User: The target is a DUF4365 domain-containing protein from Gammaproteobacteria: MPQYKRKRRTRELMIADLSTNHIEYFALKAGFSIEKLEVDYGYDVRLYTYNNDGEFENGTIYFQLKATDNIDQYRLKSGGFSFPIEKKHLETWLKEIEPVILILFDAQEEKAYWVYLQLYFEQQNIFFDAIQTERFSVHLNEVVDVDAIRKWRNYKNSLFSQLYGHIKRHV

The starting design is a 63-residue minibinder: MTLEELIKAIRELIQELEEEIYDEEDDDDDDDFSGESDDYSDLLEILYIAQQALVALQRLRNQ

Co-folded model of the target and the binder:
Amino acid sequence: MPQYKRKRRTRELMIADLSTNHIEYFALKAGFSIEKLEVDYGYDVRLYTYNNDGEFENGTIYFQLKATDNIDQYRLKSGGFSFPIEKKHLETWLKEIEPVILILFDAQEEKAYWVYLQLYFEQQNIFFDAIQTERFSVHLNEVVDVDAIRKWRNYKNSLFSQLYGHIKRHV
Amino acid sequence: MTLEELIKAIRELIQELEEEIYDEEDDDDDDDFSGESDDYSDLLEILYIAQQALVALQRLRNQ
């Protein structure tokens, strides 16, 4: 007779949760908060920021988290990591107005690396329409820490400062 | 060879490298790649260089 098996908490689920906890730890140290997104729009987490008086700041930052037990599969001999992104996901992420940060979490070393996707493509002058492959690999070389969180806040605030007064709501 | 032909050739190289590195049978929206050999590590370096070359060529085209 087949043995009845209870539902398992897999290693994959554990490291996904650890990656979220890792980002939340640094967000909290910076005085910010995160939201785990219930609806699957292709993002796992959203970061909310606050000014020095603790007042909410307009705009958020989105995150896509990738946790792995084997980060060496992405490690470049020249330094950093190369992570493949499917073109269909890039279409959504690069068209997002708010910053999208890709996180690669090393579950063995408990260390995360990041890249700001819209900025990465903009600085390298990579046009989305020119991508002719099913995947495009991005380079990650920056470590997630409290300073990274503050950089993400600055990216978002600079973007929203540029948009202020330039948007009309009526059509 | 024109700049456009060179760009096209680099795109084709990138596609060939991705086909060599990534397992099409395990292709899912939730992709975790399981390459473990030193050969895949070397191909990953070449793929990275090819993408940097493509970026540089596209920059030249846009001037």

How does it sit on the target?

Reply: It has no reliably predicted position, so its contacts cannot be assigned. The structures described here, like every gain, loss or lack of change, are computed estimates rather than measurements. Each mutation is in the binder, and each design is made from and compared with the running best, initially the starting design.

User: With Val55→Leu + Asn62→Ala, both in helix 3, does the binder become less sticky toward the target?

Reply: Yes, it is predicted to be less sticky. One mutation enlarges a hydrophobic side chain and the other removes an amide, but the placement remains uncertain, so no contact explains the loss.

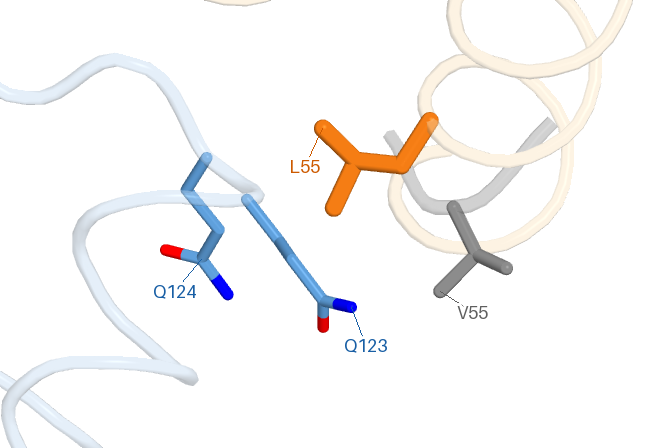
Val55→Leu near target Gln123 and Gln124, with the old binder overlaid on the new pose, the old side chain gray, the new one orange and target residues blue. Throughout, dashed lines are the polar contacts of just the one model drawn; the discussion ignores those that don't recur across predictions.

User: Is Gln52→Tyr, also in helix 3, predicted to strengthen or weaken binding?

Reply: It is predicted to weaken it. An aromatic ring in place of the amide gives this binder no definite position, and the cause is unclear.

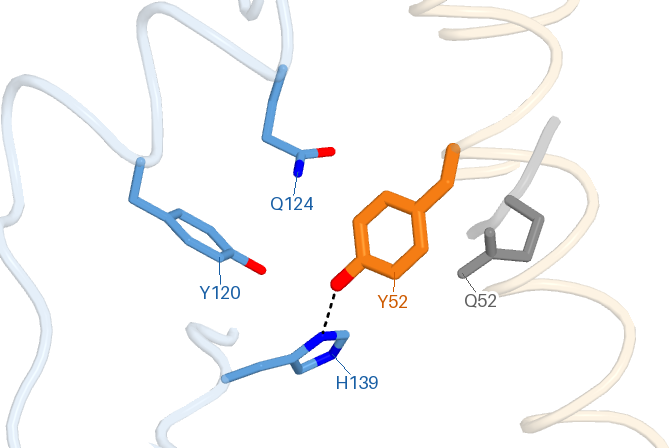
Gln52→Tyr with target Tyr120, Gln124 and His139, the old binder overlaid on the new pose.

User: Tell me what Gln15→Tyr, in helix 1, does to affinity.

Reply: It leaves predicted affinity about the same. The binder still lacks a settled pose, and the mutation is not kept.

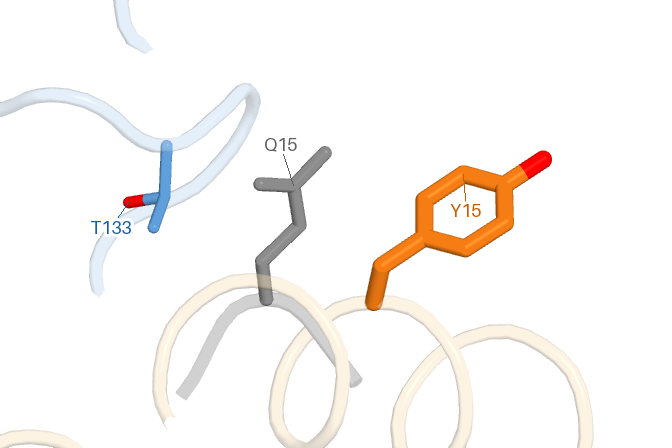
Gln15→Tyr beside target Thr133.

User: Choose one label for Gln51→Glu in helix 3: beneficial, detrimental or neutral.

Reply: Detrimental, by prediction. Glutamate adds a negative charge with little change in shape, but without a dependable pose the loss cannot be traced to any target residue.

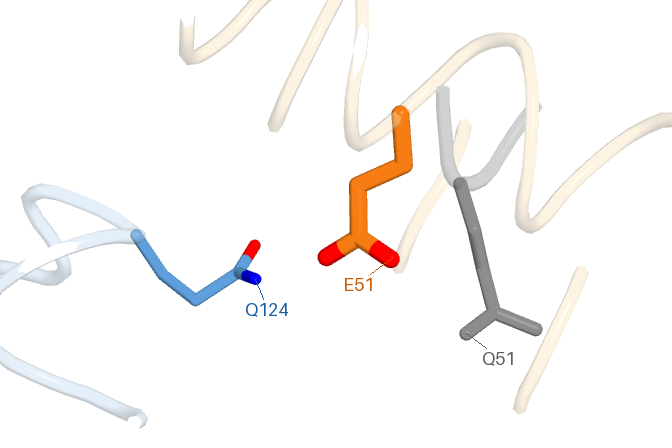
Gln51→Glu with target Gln124, the old binder overlaid on the new pose.

User: What is the expected binding outcome of Tyr48→Asn, in helix 3?

Reply: Binding is expected to stay about the same. Trading the ring for a small amide leaves the placement unresolved.

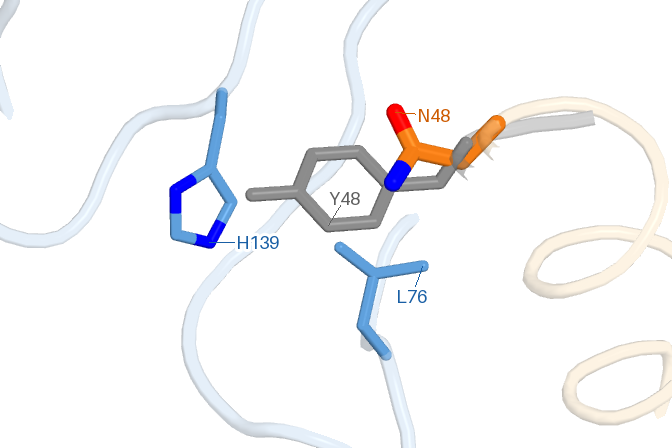
Tyr48→Asn near target Leu76 and His139.

User: With Tyr48→Ile instead, does the binder become less sticky?

Reply: No, it is predicted to be about equally sticky. A branched hydrophobic side chain does not settle the pose either, and the starting design remains the running best.

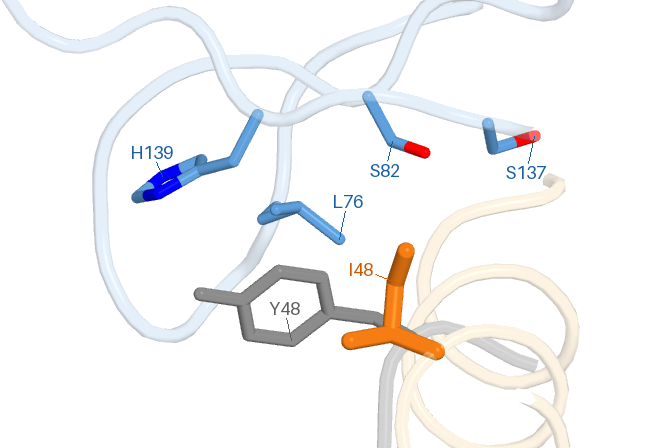
Tyr48→Ile among target Leu76, Ser82, Ser137 and His139.

User: Is Tyr48→Phe + Gln58→Val, both in helix 3, predicted to strengthen or weaken binding?

Reply: It is predicted to strengthen it, and a defined pose appears. Binder Phe48 rests against target His139, while binder Val58 meets target Ala130 and Gln132. Both mutations remove polar groups, which may make this helix face easier to bury, though neither can be credited alone. This design becomes the running best.

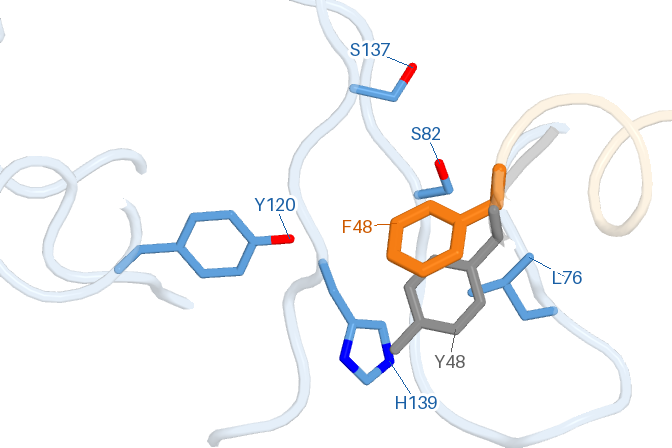
Tyr48→Phe among target Leu76, Ser82, Tyr120, Ser137 and His139.

User: Tell me what Tyr22→Met does to affinity.

Reply: The old tyrosine, in helix 1, lies against target Tyr74 and Pro84. Replacing it raises predicted affinity. Methionine only grazes target Arg135, but the binder shifts: its Glu18 hydrogen-bonds to that arginine's backbone, its Glu25 forms a salt bridge with the side chain, and its Ser41 bonds to the backbone of target Gln73. Some packing on target Leu76 and Lys77 is lost. Removing the rigid ring may allow a better overall seating. Met22 is carried forward.

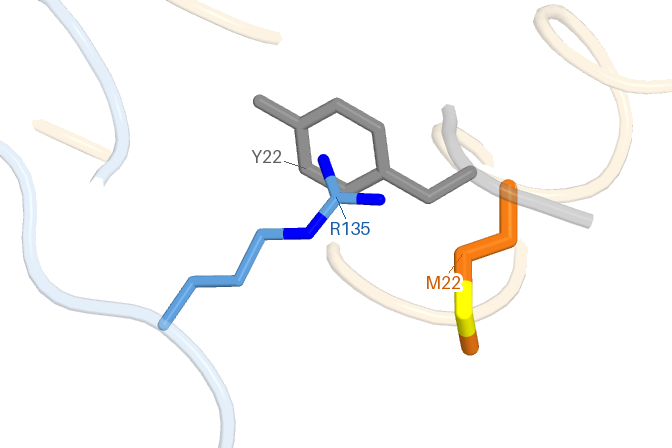
Tyr22→Met with target Arg135, the old binder overlaid on the new pose.

User: Is Glu45→His + Val58→Tyr beneficial, detrimental or neutral?

Reply: Binder Glu45, in helix 3, touches target Leu76 and Lys77, forming a salt bridge with the lysine and a hydrogen bond to its backbone. Binder Val58 now has no consistent partner. The pair is predicted to be severely detrimental, and the defined pose disappears. Losing the carboxylate is a plausible cause, although the bulky tyrosine could contribute.

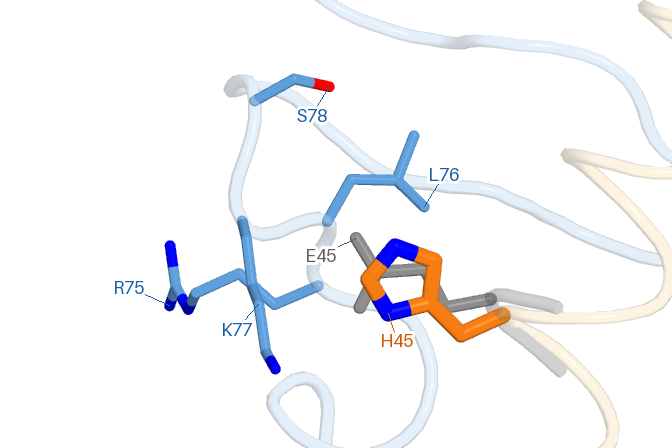
Glu45→His beside target Arg75, Leu76, Lys77 and Ser78.

User: What is the expected binding outcome of Val55→Gly?

Reply: The valine sits against target Ile126 and Phe136. Diminished binding is expected without it. Glycine merely brushes target Gln124, and the binder moves, losing its bonds to the backbone of target Arg135 and Gln73 while gaining others. Glycine probably leaves the hydrophobic patch uncovered and may also loosen the helix.

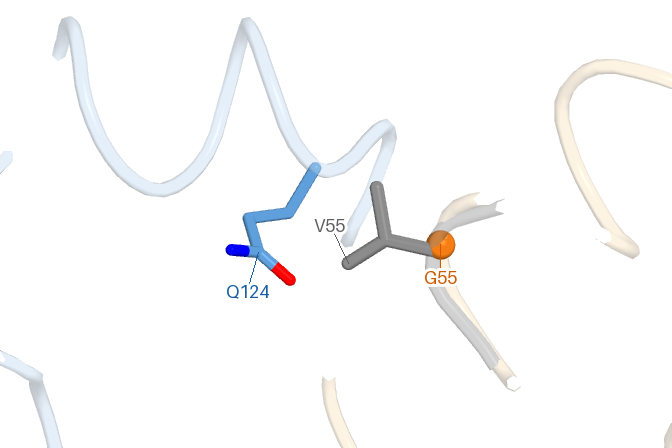
Val55→Gly with target Gln124, the old binder overlaid on the new pose.

User: With Tyr40→Gln + Leu54→Tyr, does the binder become less sticky?

Reply: In helix 3, binder Tyr40 leans on target Gln73, while Leu54 has no lasting target contact. Yes, the variant is predicted to be less sticky. Binder Tyr54 reaches target Ile126 and Phe127, but the pose moves, and binder Gln40 and Ser41 both lose touch with target Gln73. The new packing may not repay that loss, though the two mutations' effects cannot be separated.

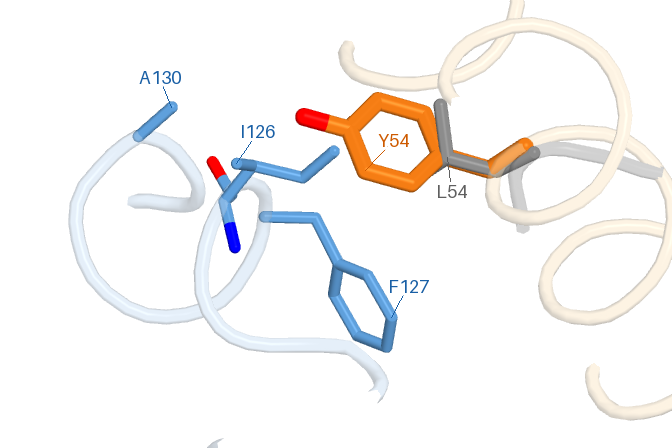
Leu54→Tyr with target Ile126, Phe127 and Ala130, the old binder overlaid on the new pose.

User: Is Glu45→Tyr + Phe48→Leu predicted to strengthen or weaken binding?

Reply: Binder Glu45 holds the target's Leu76 and Lys77 loop, and binder Phe48 nestles among target Leu76, Ser82, Ser137 and His139. The pair is predicted to weaken binding greatly, leaving no reliable pose. Removing a charge pair and a broad ring probably undermines neighbouring anchors, with the share of each unknown.

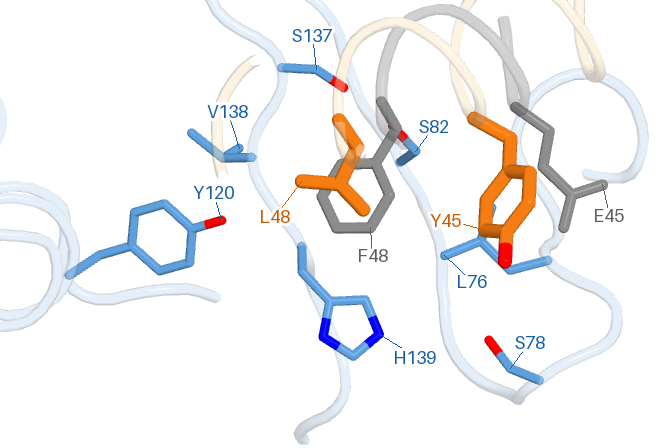
Glu45→Tyr + Phe48→Leu with target Leu76, Ser78, Ser82, Ser137 and His139.

User: Tell me what Gln51→Glu + Gln52→Tyr does to affinity.

Reply: Binder Gln51 touches target Phe136 and hydrogen-bonds to target Ser137 and the Arg135 backbone. Binder Gln52 only skims target Tyr120, Gln124 and Ser137. Together the mutations raise predicted affinity, giving a new running best.

The glutamate packs against target Phe136 and Ser137, bonding to the serine's side chain and backbone. The tyrosine lies against target Tyr120 and Phe136 and hydrogen-bonds to Tyr120 and the Ser137 backbone. A ring tipped with a hydroxyl seems suited to this partly aromatic, partly polar site. Each mutation alone is unfavorable in the starting design, so the gain may depend on their pairing or on the pose established since.

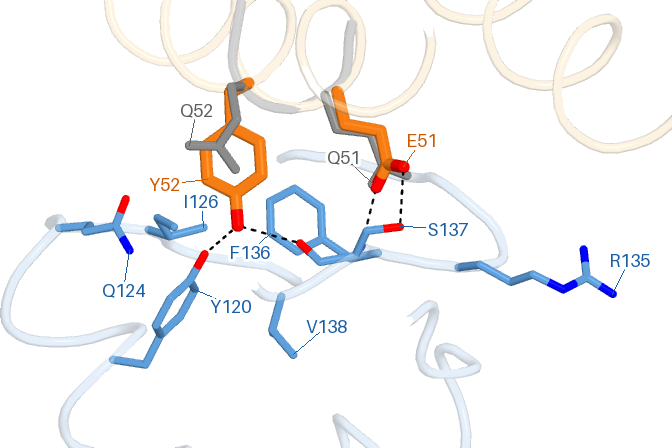
Gln51→Glu + Gln52→Tyr with target Tyr120, Gln124, Arg135, Phe136 and Ser137.

User: Choose one label for Phe48→Tyr + Val55→Gln: beneficial, detrimental or neutral.

Reply: The phenylalanine contacts target Leu76, Ser82 and His139, and the valine contacts target Ile126, Ile131 and Phe136. The prediction is strongly detrimental. Tyrosine keeps the ring's partners, while glutamine loses target Ile131 and bonds to the backbone of target Ala130. With so much local contact preserved, the cost may lie in burying polar groups, whether the hydroxyl, the amide or both.

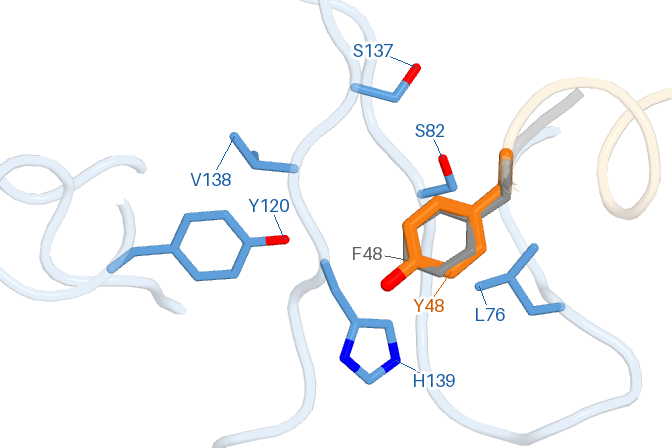
Phe48→Tyr among target Leu76, Ser82, Tyr120 and His139.

User: What is the expected binding outcome of Glu25→Ser + Glu45→Ala?

Reply: Binder Glu25, in helix 1, now hardly reaches target Gln73. Binder Glu45 touches target Leu76 and hydrogen-bonds to the backbone of Lys77 and Ser78 and to the serine's hydroxyl. Diminished binding is expected. The new serine finds no regular partner, alanine scarcely meets target Leu76, and the binder shifts, breaking its Asp42 salt bridge to target Lys77. Losing Glu45 is the likelier cause, though it is not isolated.

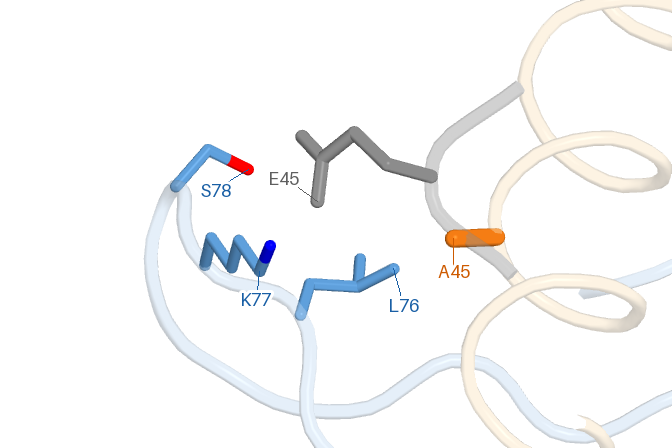
Glu45→Ala beside target Leu76, Lys77 and Ser78.

User: With Tyr52→Asn, which removes the ring lying against target Tyr120 and Phe136, does the binder become less sticky?

Reply: Yes, it is predicted to be far less sticky. Asparagine makes only glancing contact with target Ile126 and Phe136, and the tyrosine's hydrogen bonds vanish. Like the original glutamine, this amide seems unable to fill the space that the ring spans.

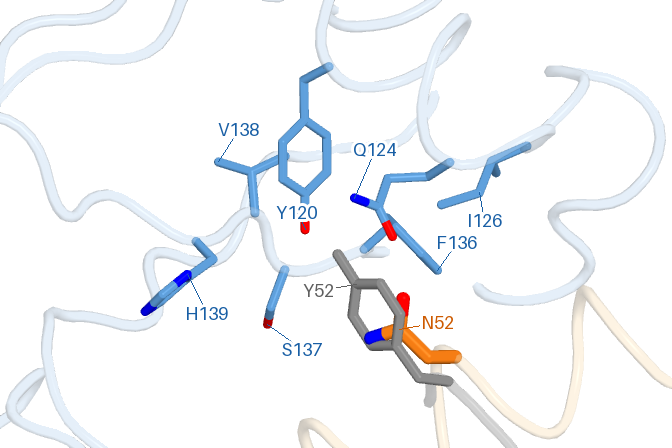
Tyr52→Asn among target Tyr120, Ile126, Phe136 and Ser137.

User: Is Arg11→Tyr predicted to strengthen or weaken binding?

Reply: The arginine, in helix 1, hydrogen-bonds to target Gln132 and the Ile131 backbone. The mutation is predicted to strengthen binding. Tyrosine lies along target Gln132 and Thr133, and binder Ile14, Phe48 and Tyr52 gain packing on target Thr133, Ser137 and Ile126, respectively, although some other contacts go. A ring covering this loop may be worth more than hydrogen bonds from a flexible arginine competing with water. Tyr11 joins the running best.

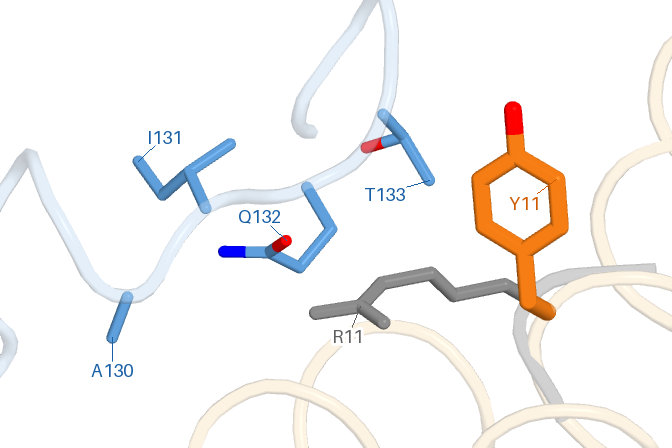
Arg11→Tyr beside target Ala130, Ile131, Gln132 and Thr133.

User: Tell me what Leu54→Asn does to affinity.

Reply: The leucine only lightly touches target Gln132 and Thr133. Replacing it lowers predicted affinity sharply. Asparagine bonds to the backbone of target Gln124 in a shifted pose, where binder Tyr40 loses target Gln73 and binder Ile14 loses target Thr133. Leucine's own contacts do not explain so large a drop. It may support the binder's helices, which asparagine would do poorly.

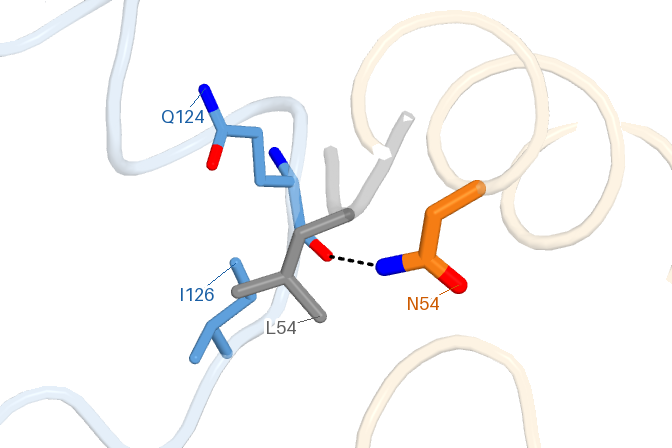
Leu54→Asn with target Gln124 and Ile126, the old binder overlaid on the new pose.

User: Which design is best overall?

Reply: The one carrying Arg11→Tyr + Tyr22→Met + Tyr48→Phe + Gln51→Glu + Gln52→Tyr + Gln58→Val. It has a confidently modelled interface and is predicted to bind far better than the start.

Its sequence is: MTLEELIKAIYELIQELEEEIMDEEDDDDDDDFSGESDDYSDLLEILFIAEYALVALVRLRNQ

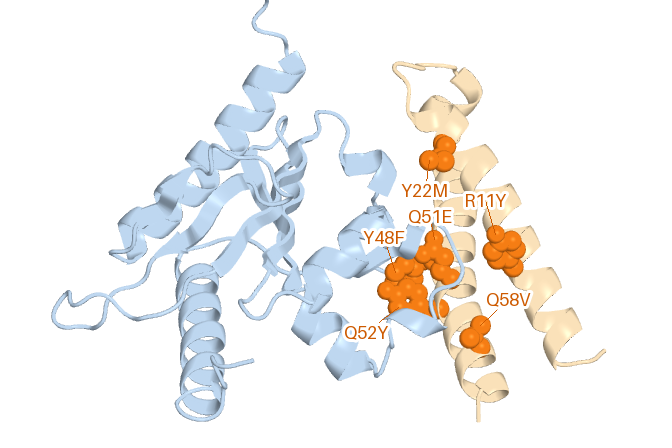
The whole final complex, with the target pale blue, the binder pale orange and side chains that differ from the start as orange spheres.

User: What does this target want from a binder?

Reply: The predictions favor an interface carried mainly by helix 3. At one end, acidic Asp42 and Glu45 hold the target's Lys77 and Ser78 loop, while binder Tyr40 meets target Gln73. In the middle, binder Phe48 supplies a nonpolar ring between target Leu76 and His139, binder Glu51 bonds to target Ser137, and binder Tyr52 offers both ring and hydroxyl to target Tyr120. Farther along, small hydrophobic Val55 covers target Ile126, Ile131 and Phe136, with binder Val58 on target Ala130 and Gln132. In helix 1, they favor Tyr11 and Ile14 against target Thr133, and methionine over tyrosine at position 22.

They disfavor designs that give up the binder's Glu45, shrink Tyr52, make position 55 tiny or polar, or replace Leu54 despite its sparse contacts, though some of that evidence comes from paired mutations. They also favor revisiting mutations once a pose is established, since changes that fail singly in an unsettled binder can help together in a seated one.